Tuning an antibody against a Nocardiopsis Nudix hydrolase

The starting design is an antibody Fv that sits against a Nudix (MutT) family hydrolase/pyrophosphatase from Nocardiopsis, using loops from both its heavy chain (HC) and light chain (LC). All structures and binding changes described here are computed predictions, not measurements.

Target sequence: MDTRALVHDAHQAGIEGFSAGAIVHRDAGQEILLLRRRDDETSFPGAESLPSGGVEPGETLLEGLARELSEEIGFPEGFPLRLESFVTWFDYESRHGELKRQFTFARPHDGAPVRLSQEHTDFRWIPAEKYRDSDLTPHVKAAVREWLEQRDSPA

Starting design: VH: QVQLQESGGDLVKPGGSLRLSCAASGFTLSKKIMNWVRQAPGKGLEWLSSIEGSSGKTNYADSVKGRFTISRDNAKNSLYLQMNSLRAEDTAVYYCARLLVSLFEGDGFAYWGQGTLVTVSS VL: QSALTQPPSASGSPGQSVTISCTGTSSGGLRPHQRSWYQQHPGKAPKLMIYELSTRASGVPDRFSGSKSGNTASLTVSGLQAEDEADYFCSSQADAGTYVFGGGTKLTVL

Numbering runs sequentially along each chain. Binder residues carry HC or LC, and unmarked residues belong to the target.

In CDR-H3, HC Leu103 rests against Phe90 and Tyr92, while HC Glu105 hydrogen-bonds to Thr137 and His139. HC Lys32 forms a salt bridge with Glu93, and the light chain covers Phe44 and Pro138.

Introducing LC T55K/T98I raises the binder's predicted affinity. In CDR-L2, LC Thr55 has no steady contact, whereas the longer lysine hydrogen-bonds to Ser43. LC position 98 has no lasting partner either way. The lysine is the likelier contributor, but neither replacement is tested alone. Both carry forward.

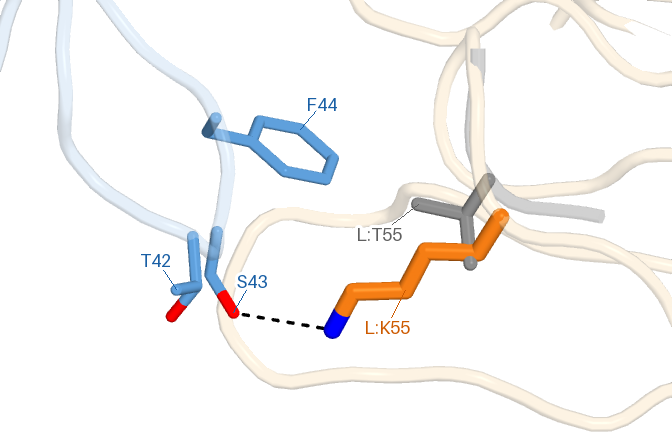
LC T55K beside Thr42, Ser43 and Phe44, with the old side chain gray, the new one orange and target residues blue. Only one of the repeated predictions is pictured each time, with dashes for its possible hydrogen bonds; the discussion ignores those that don't recur across predictions.

The likely effect of HC V101P is much stronger predicted binding. This CDR-H3 valine leans on Tyr92 and shares a backbone hydrogen bond with Glu93, while proline simply packs against Glu93. The interface rearranges: HC Leu103 leaves Phe90 and Tyr92, HC Lys31 gains a salt bridge with Glu16, and HC Glu52 hydrogen-bonds to His139. Proline restricts the backbone, so it may favor a loop shape that fits better. It joins the best design so far.

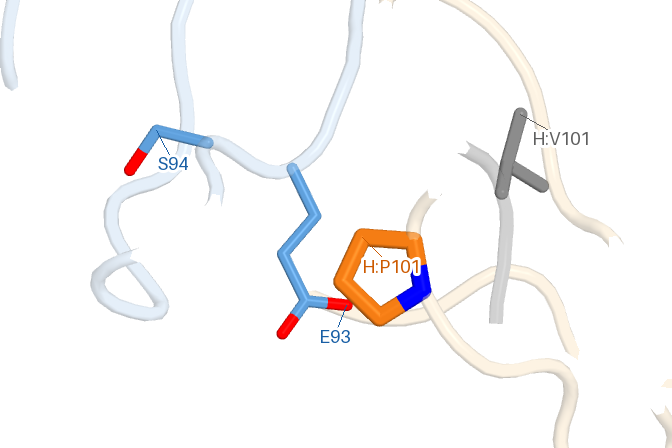
HC V101P near Glu93 and Ser94, with the old binder laid onto the new pose.

For LC E52R, the prediction is far poorer binding. The CDR-L2 glutamate lies against Ser43, whereas arginine meets Phe44. The salt bridge from HC Lys31 to Glu16 also disappears, suggesting that a longer, oppositely charged side chain disturbs the wider fit. Glutamate stays.

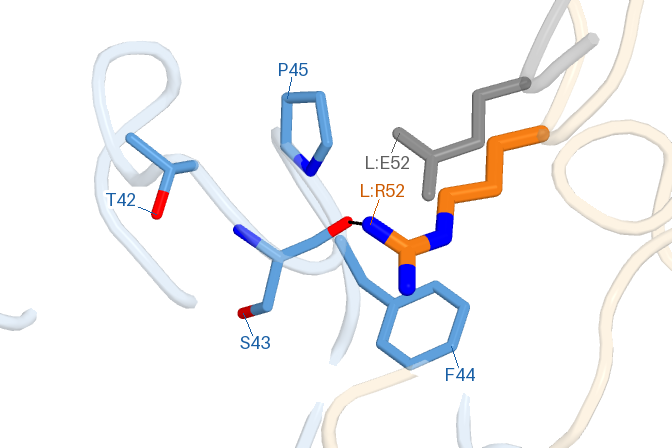
LC E52R beside Ser43 and Phe44.

Following LC R31S/Q34H, the modelled complex shows impaired binding. Both original CDR-L1 residues touch Phe44. Histidine keeps that contact, but serine finds no steady partner. This variant alone cannot say which replacement is responsible, and the pair is dropped.

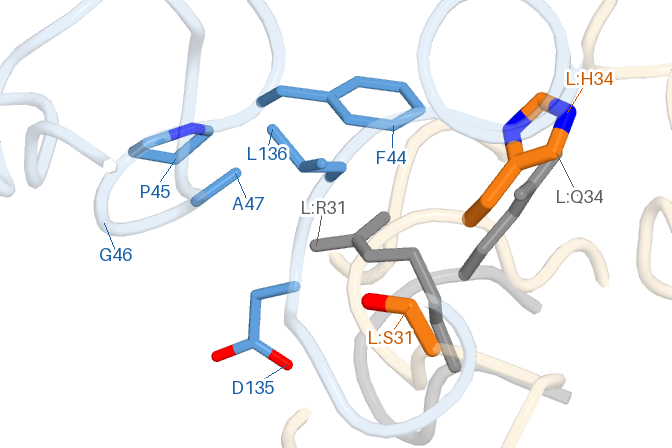
LC R31S/Q34H near Phe44, Pro45 and Asp135.

HC L103G is expected to leave binding about as it is. The CDR-H3 leucine now sits against Arg37 and Phe44, while glycine only grazes the target. Those leucine contacts apparently add little, or glycine's flexibility compensates for them. With no clear gain, leucine remains.

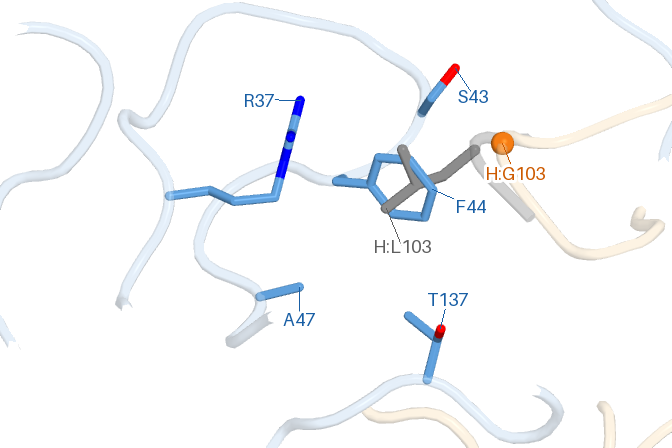
HC L103G near Arg37, Ser43 and Phe44.

Introducing HC E105Q/LC H33A lowers predicted affinity. HC Glu105 hydrogen-bonds to Thr137 and to both the side chain and backbone of His139. Of these bonds, glutamine keeps only the one to Thr137. In CDR-L1, alanine gives up the histidine's packing against Pro45 and Gly46. Either loss could matter, and neither replacement is kept.

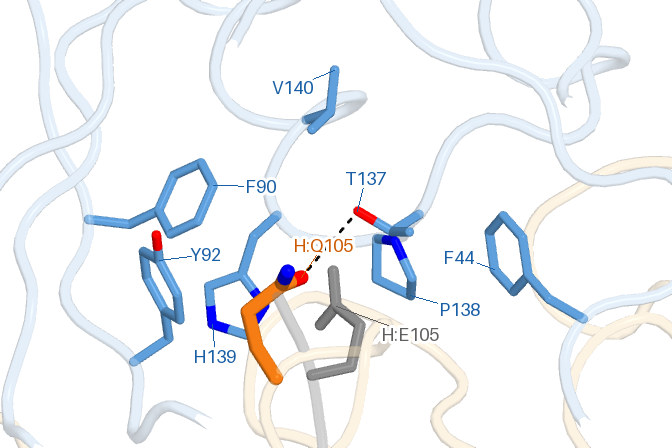
HC E105Q among Phe90, Tyr92, Thr137 and His139.

With HC K32R/LC H33N, computed binding gets much weaker. In CDR-H1, arginine preserves the lysine's salt bridge with Glu93. Asparagine trades the histidine's packing for hydrogen bonds to Asp135 and the Pro45 backbone. New polar bonds may not repay the loss of a fitted ring, although the arginine could also be at fault. Both are set aside.

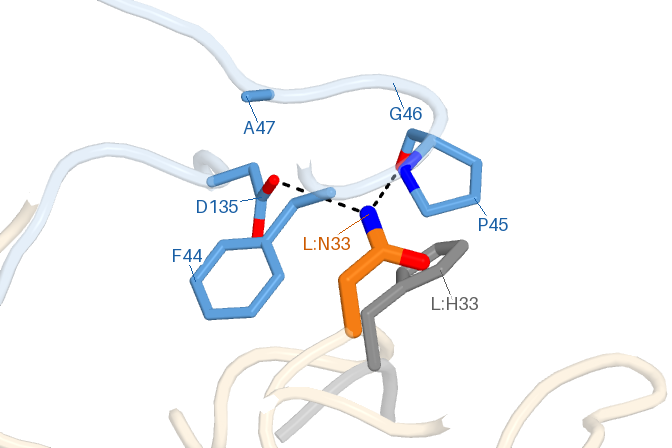
LC H33N near Pro45, Gly46 and Asp135.

The bottom line on HC E105Q alone is poorer predicted binding. Glutamine again holds Thr137 but loses the hydrogen bonds to His139, and neighboring HC Phe104 comes away from Phe90 and Tyr92. A charged carboxylate, with two accepting oxygens, seems to suit this site better than a similarly sized amide. Glutamate is retained.

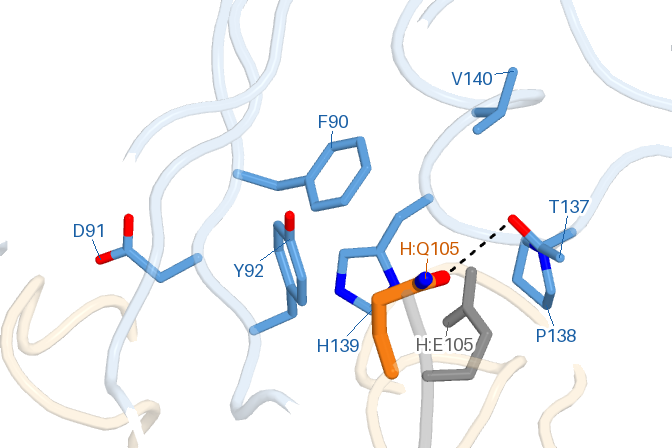
HC E105Q beside Phe90, Thr137, Pro138 and His139.

Following HC F104P, the complex shows severely impaired binding in the prediction. This CDR-H3 phenylalanine nestles among Phe90, Tyr92, Gln102 and Val140, and its backbone hydrogen-bonds to His139. Proline reaches only Phe90 and Thr137. It probably underfills this largely hydrophobic pocket and may distort the loop, so phenylalanine stays.

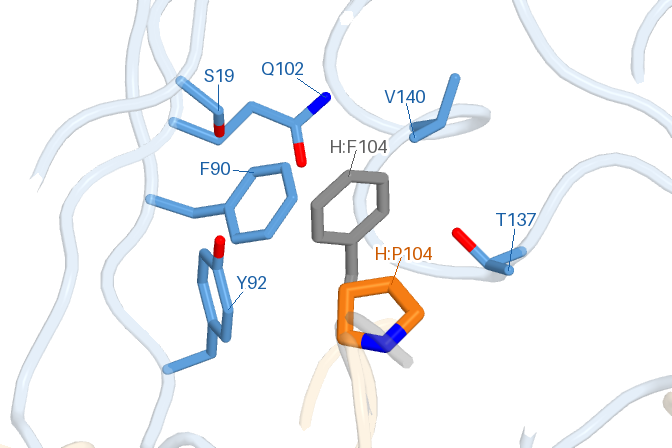
HC F104P among Phe90, Tyr92, Gln102 and Val140.

LC H33A alone is expected to weaken binding greatly. The histidine ring lies against Pro45 and Gly46, whereas alanine merely brushes Phe44 and Pro45. A methyl group appears too small to cover this target loop, and histidine is kept. The drop is milder when HC E105Q is also present, which the contacts do not readily explain.

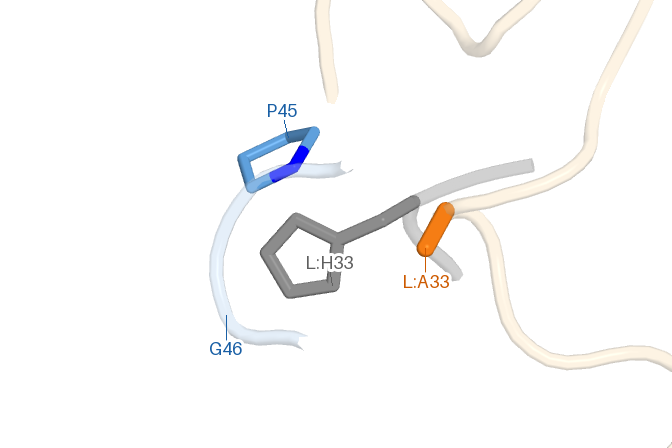
LC H33A beside Pro45 and Gly46.

Introducing HC S30E/LC D95Y sharply lowers predicted affinity. HC Ser30 in CDR-H1 has no steady contact, while LC Asp95 in CDR-L3 forms a salt bridge with Arg145. Tyrosine cannot supply that charge, which is one plausible cause. However, the variant cannot be placed reliably on the target, so its contacts are unknown. It is discarded.

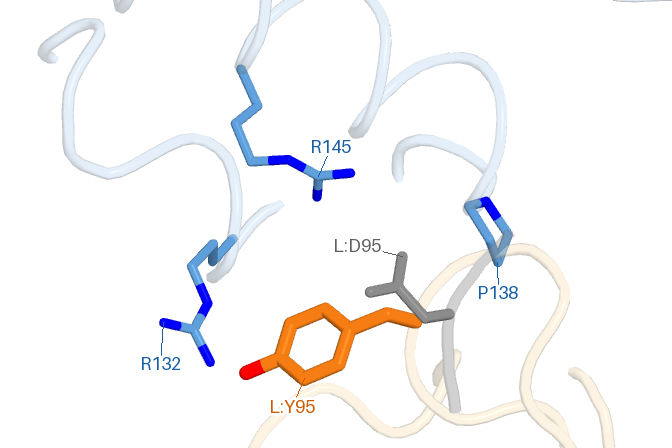
LC D95Y near Arg132, Pro138 and Arg145, with the variant laid onto the earlier design's pose.

The expected effect of HC K57I/S102Y is much weaker binding. HC position 57 in CDR-H2 has no steady partner before or after. In CDR-H3, serine skims Ser43 and Phe44, while tyrosine presses against Phe44. Contacts with Glu16, Ala13 and Arg37 vanish elsewhere, so the added bulk may shift the binder, though the two effects are not separated. Neither replacement carries forward.

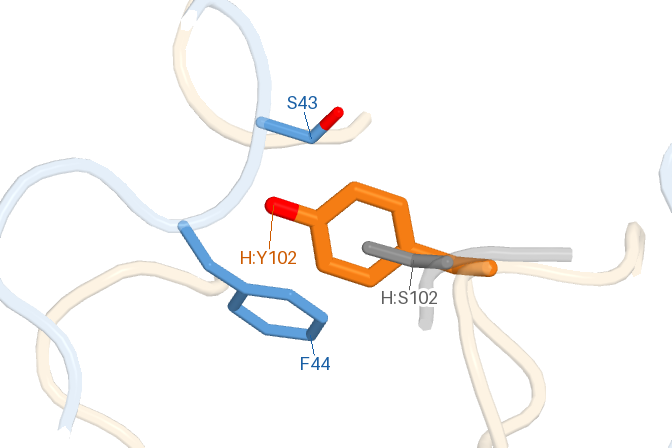
HC S102Y beside Ser43 and Phe44.

For LC R31S alone, the prediction is improved binding. The arginine lies against Phe44, whereas serine touches Pro138, and LC His33 moves onto Phe44 and Ala47. The smaller residue may give that ring room to settle. The result also points to LC Q34H as the liability in the earlier pair, at least alongside serine. LC R31S enters the best design so far.

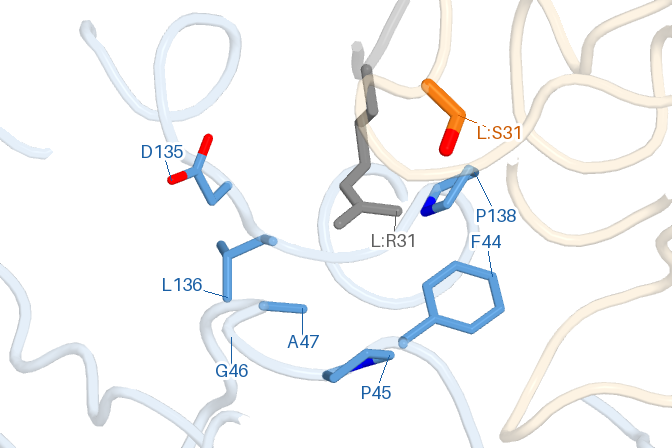
LC R31S near Phe44, Ala47 and Pro138.

Following HC E52R/LC A96G, modelled binding is greatly impaired. HC Glu52 in CDR-H2 hydrogen-bonds to His139, and LC Ala96 in CDR-L3 touches Pro138 and His139. Reversing a charge and removing a methyl group could both undermine this patch, but the variant's placement is too uncertain to tell. Both original residues stay.

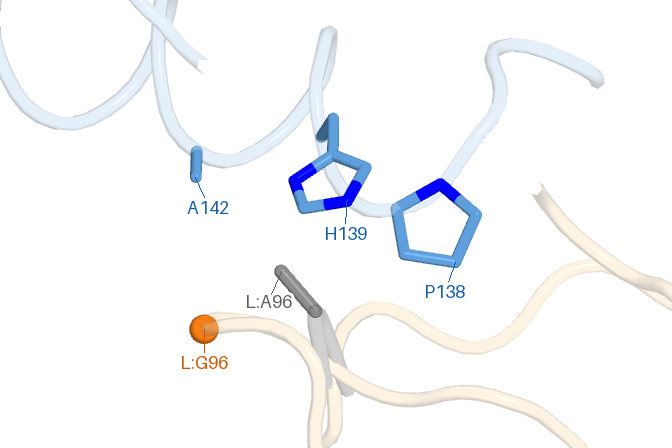
LC A96G near Pro138, His139 and Ala142.

HC E105P is expected to weaken binding substantially. Proline contacts Phe90, Tyr92 and His139 but makes none of the glutamate's hydrogen bonds. As with glutamine, packing seems a poor substitute for that polar network, and a constrained backbone may add to the cost. The replacement is dropped.

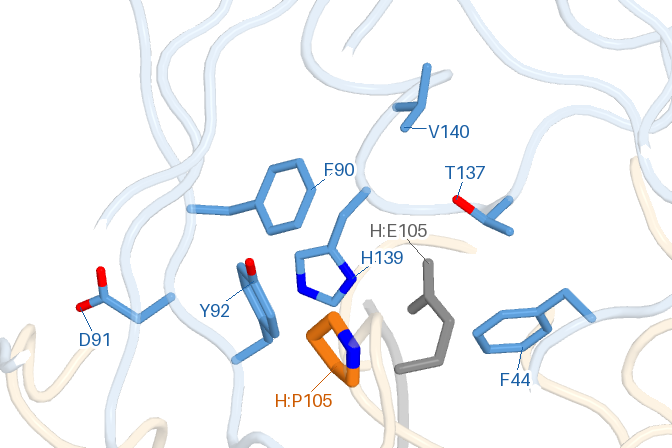
HC E105P among Phe90, Tyr92, Thr137 and His139.

Introducing HC S55F/E105T greatly lowers computed affinity. In CDR-H2, serine touches Trp89 and hydrogen-bonds to Asp91, while phenylalanine loses the bonding and rests against Ala13, Trp89 and Arg101. Threonine meets Phe90 and His139 without the glutamate's hydrogen bonds. Both sites give up polar contacts, so either could explain the decline, and neither change is kept.

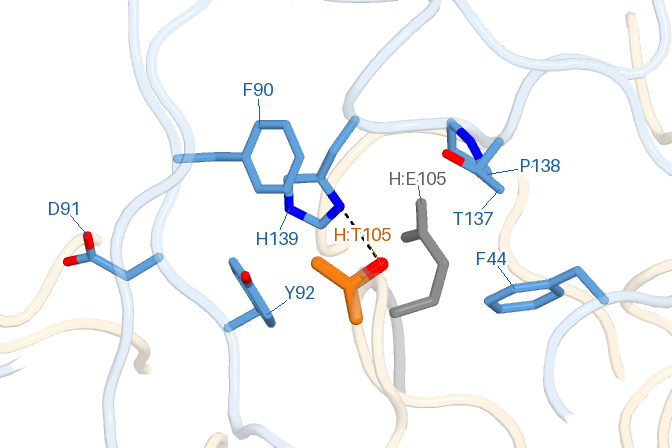
HC E105T near Phe90, Thr137 and His139.

The best design overall carries HC V101P and LC R31S/T55K/T98I. It is predicted to bind far better than the start, with a confidently modelled interface.

Final design: VH: QVQLQESGGDLVKPGGSLRLSCAASGFTLSKKIMNWVRQAPGKGLEWLSSIEGSSGKTNYADSVKGRFTISRDNAKNSLYLQMNSLRAEDTAVYYCARLLPSLFEGDGFAYWGQGTLVTVSS VL: QSALTQPPSASGSPGQSVTISCTGTSSGGLSPHQRSWYQQHPGKAPKLMIYELSKRASGVPDRFSGSKSGNTASLTVSGLQAEDEADYFCSSQADAGIYVFGGGTKLTVL

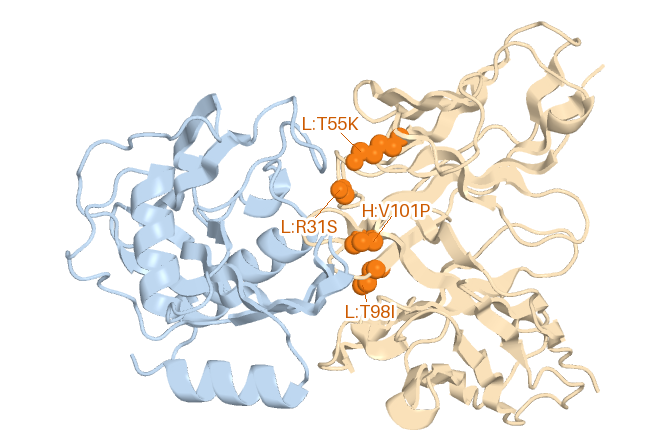
The final complex, with the target pale blue, the binder pale orange and side chains that differ from the start as orange spheres.

Against this target, the predictions favor a CDR-H3 with proline at HC 101, a large aromatic ring at HC 104 for the pocket around Phe90 and Tyr92, and glutamate at HC 105 for Thr137 and His139. The side chain at HC 103 appears dispensable. Around the Phe44 loop, they favor histidine at LC 33, a small serine at LC 31, glutamine at LC 34 and glutamate over arginine at LC 52.

Support is less direct for LC Lys55 near Thr42, LC Asp95 opposite Arg145, HC Lys32 opposite Glu93, HC Ser55 at Asp91, and HC Glu52 and LC Ala96 at His139, because each changes only as part of a pair. The predictions argue against removing the ring at LC 33, trading the hydrogen bonds of HC 105 for packing, and treating proline as a general loop stabilizer: it is favored at HC 101 but strongly disfavored at HC 104 and HC 105.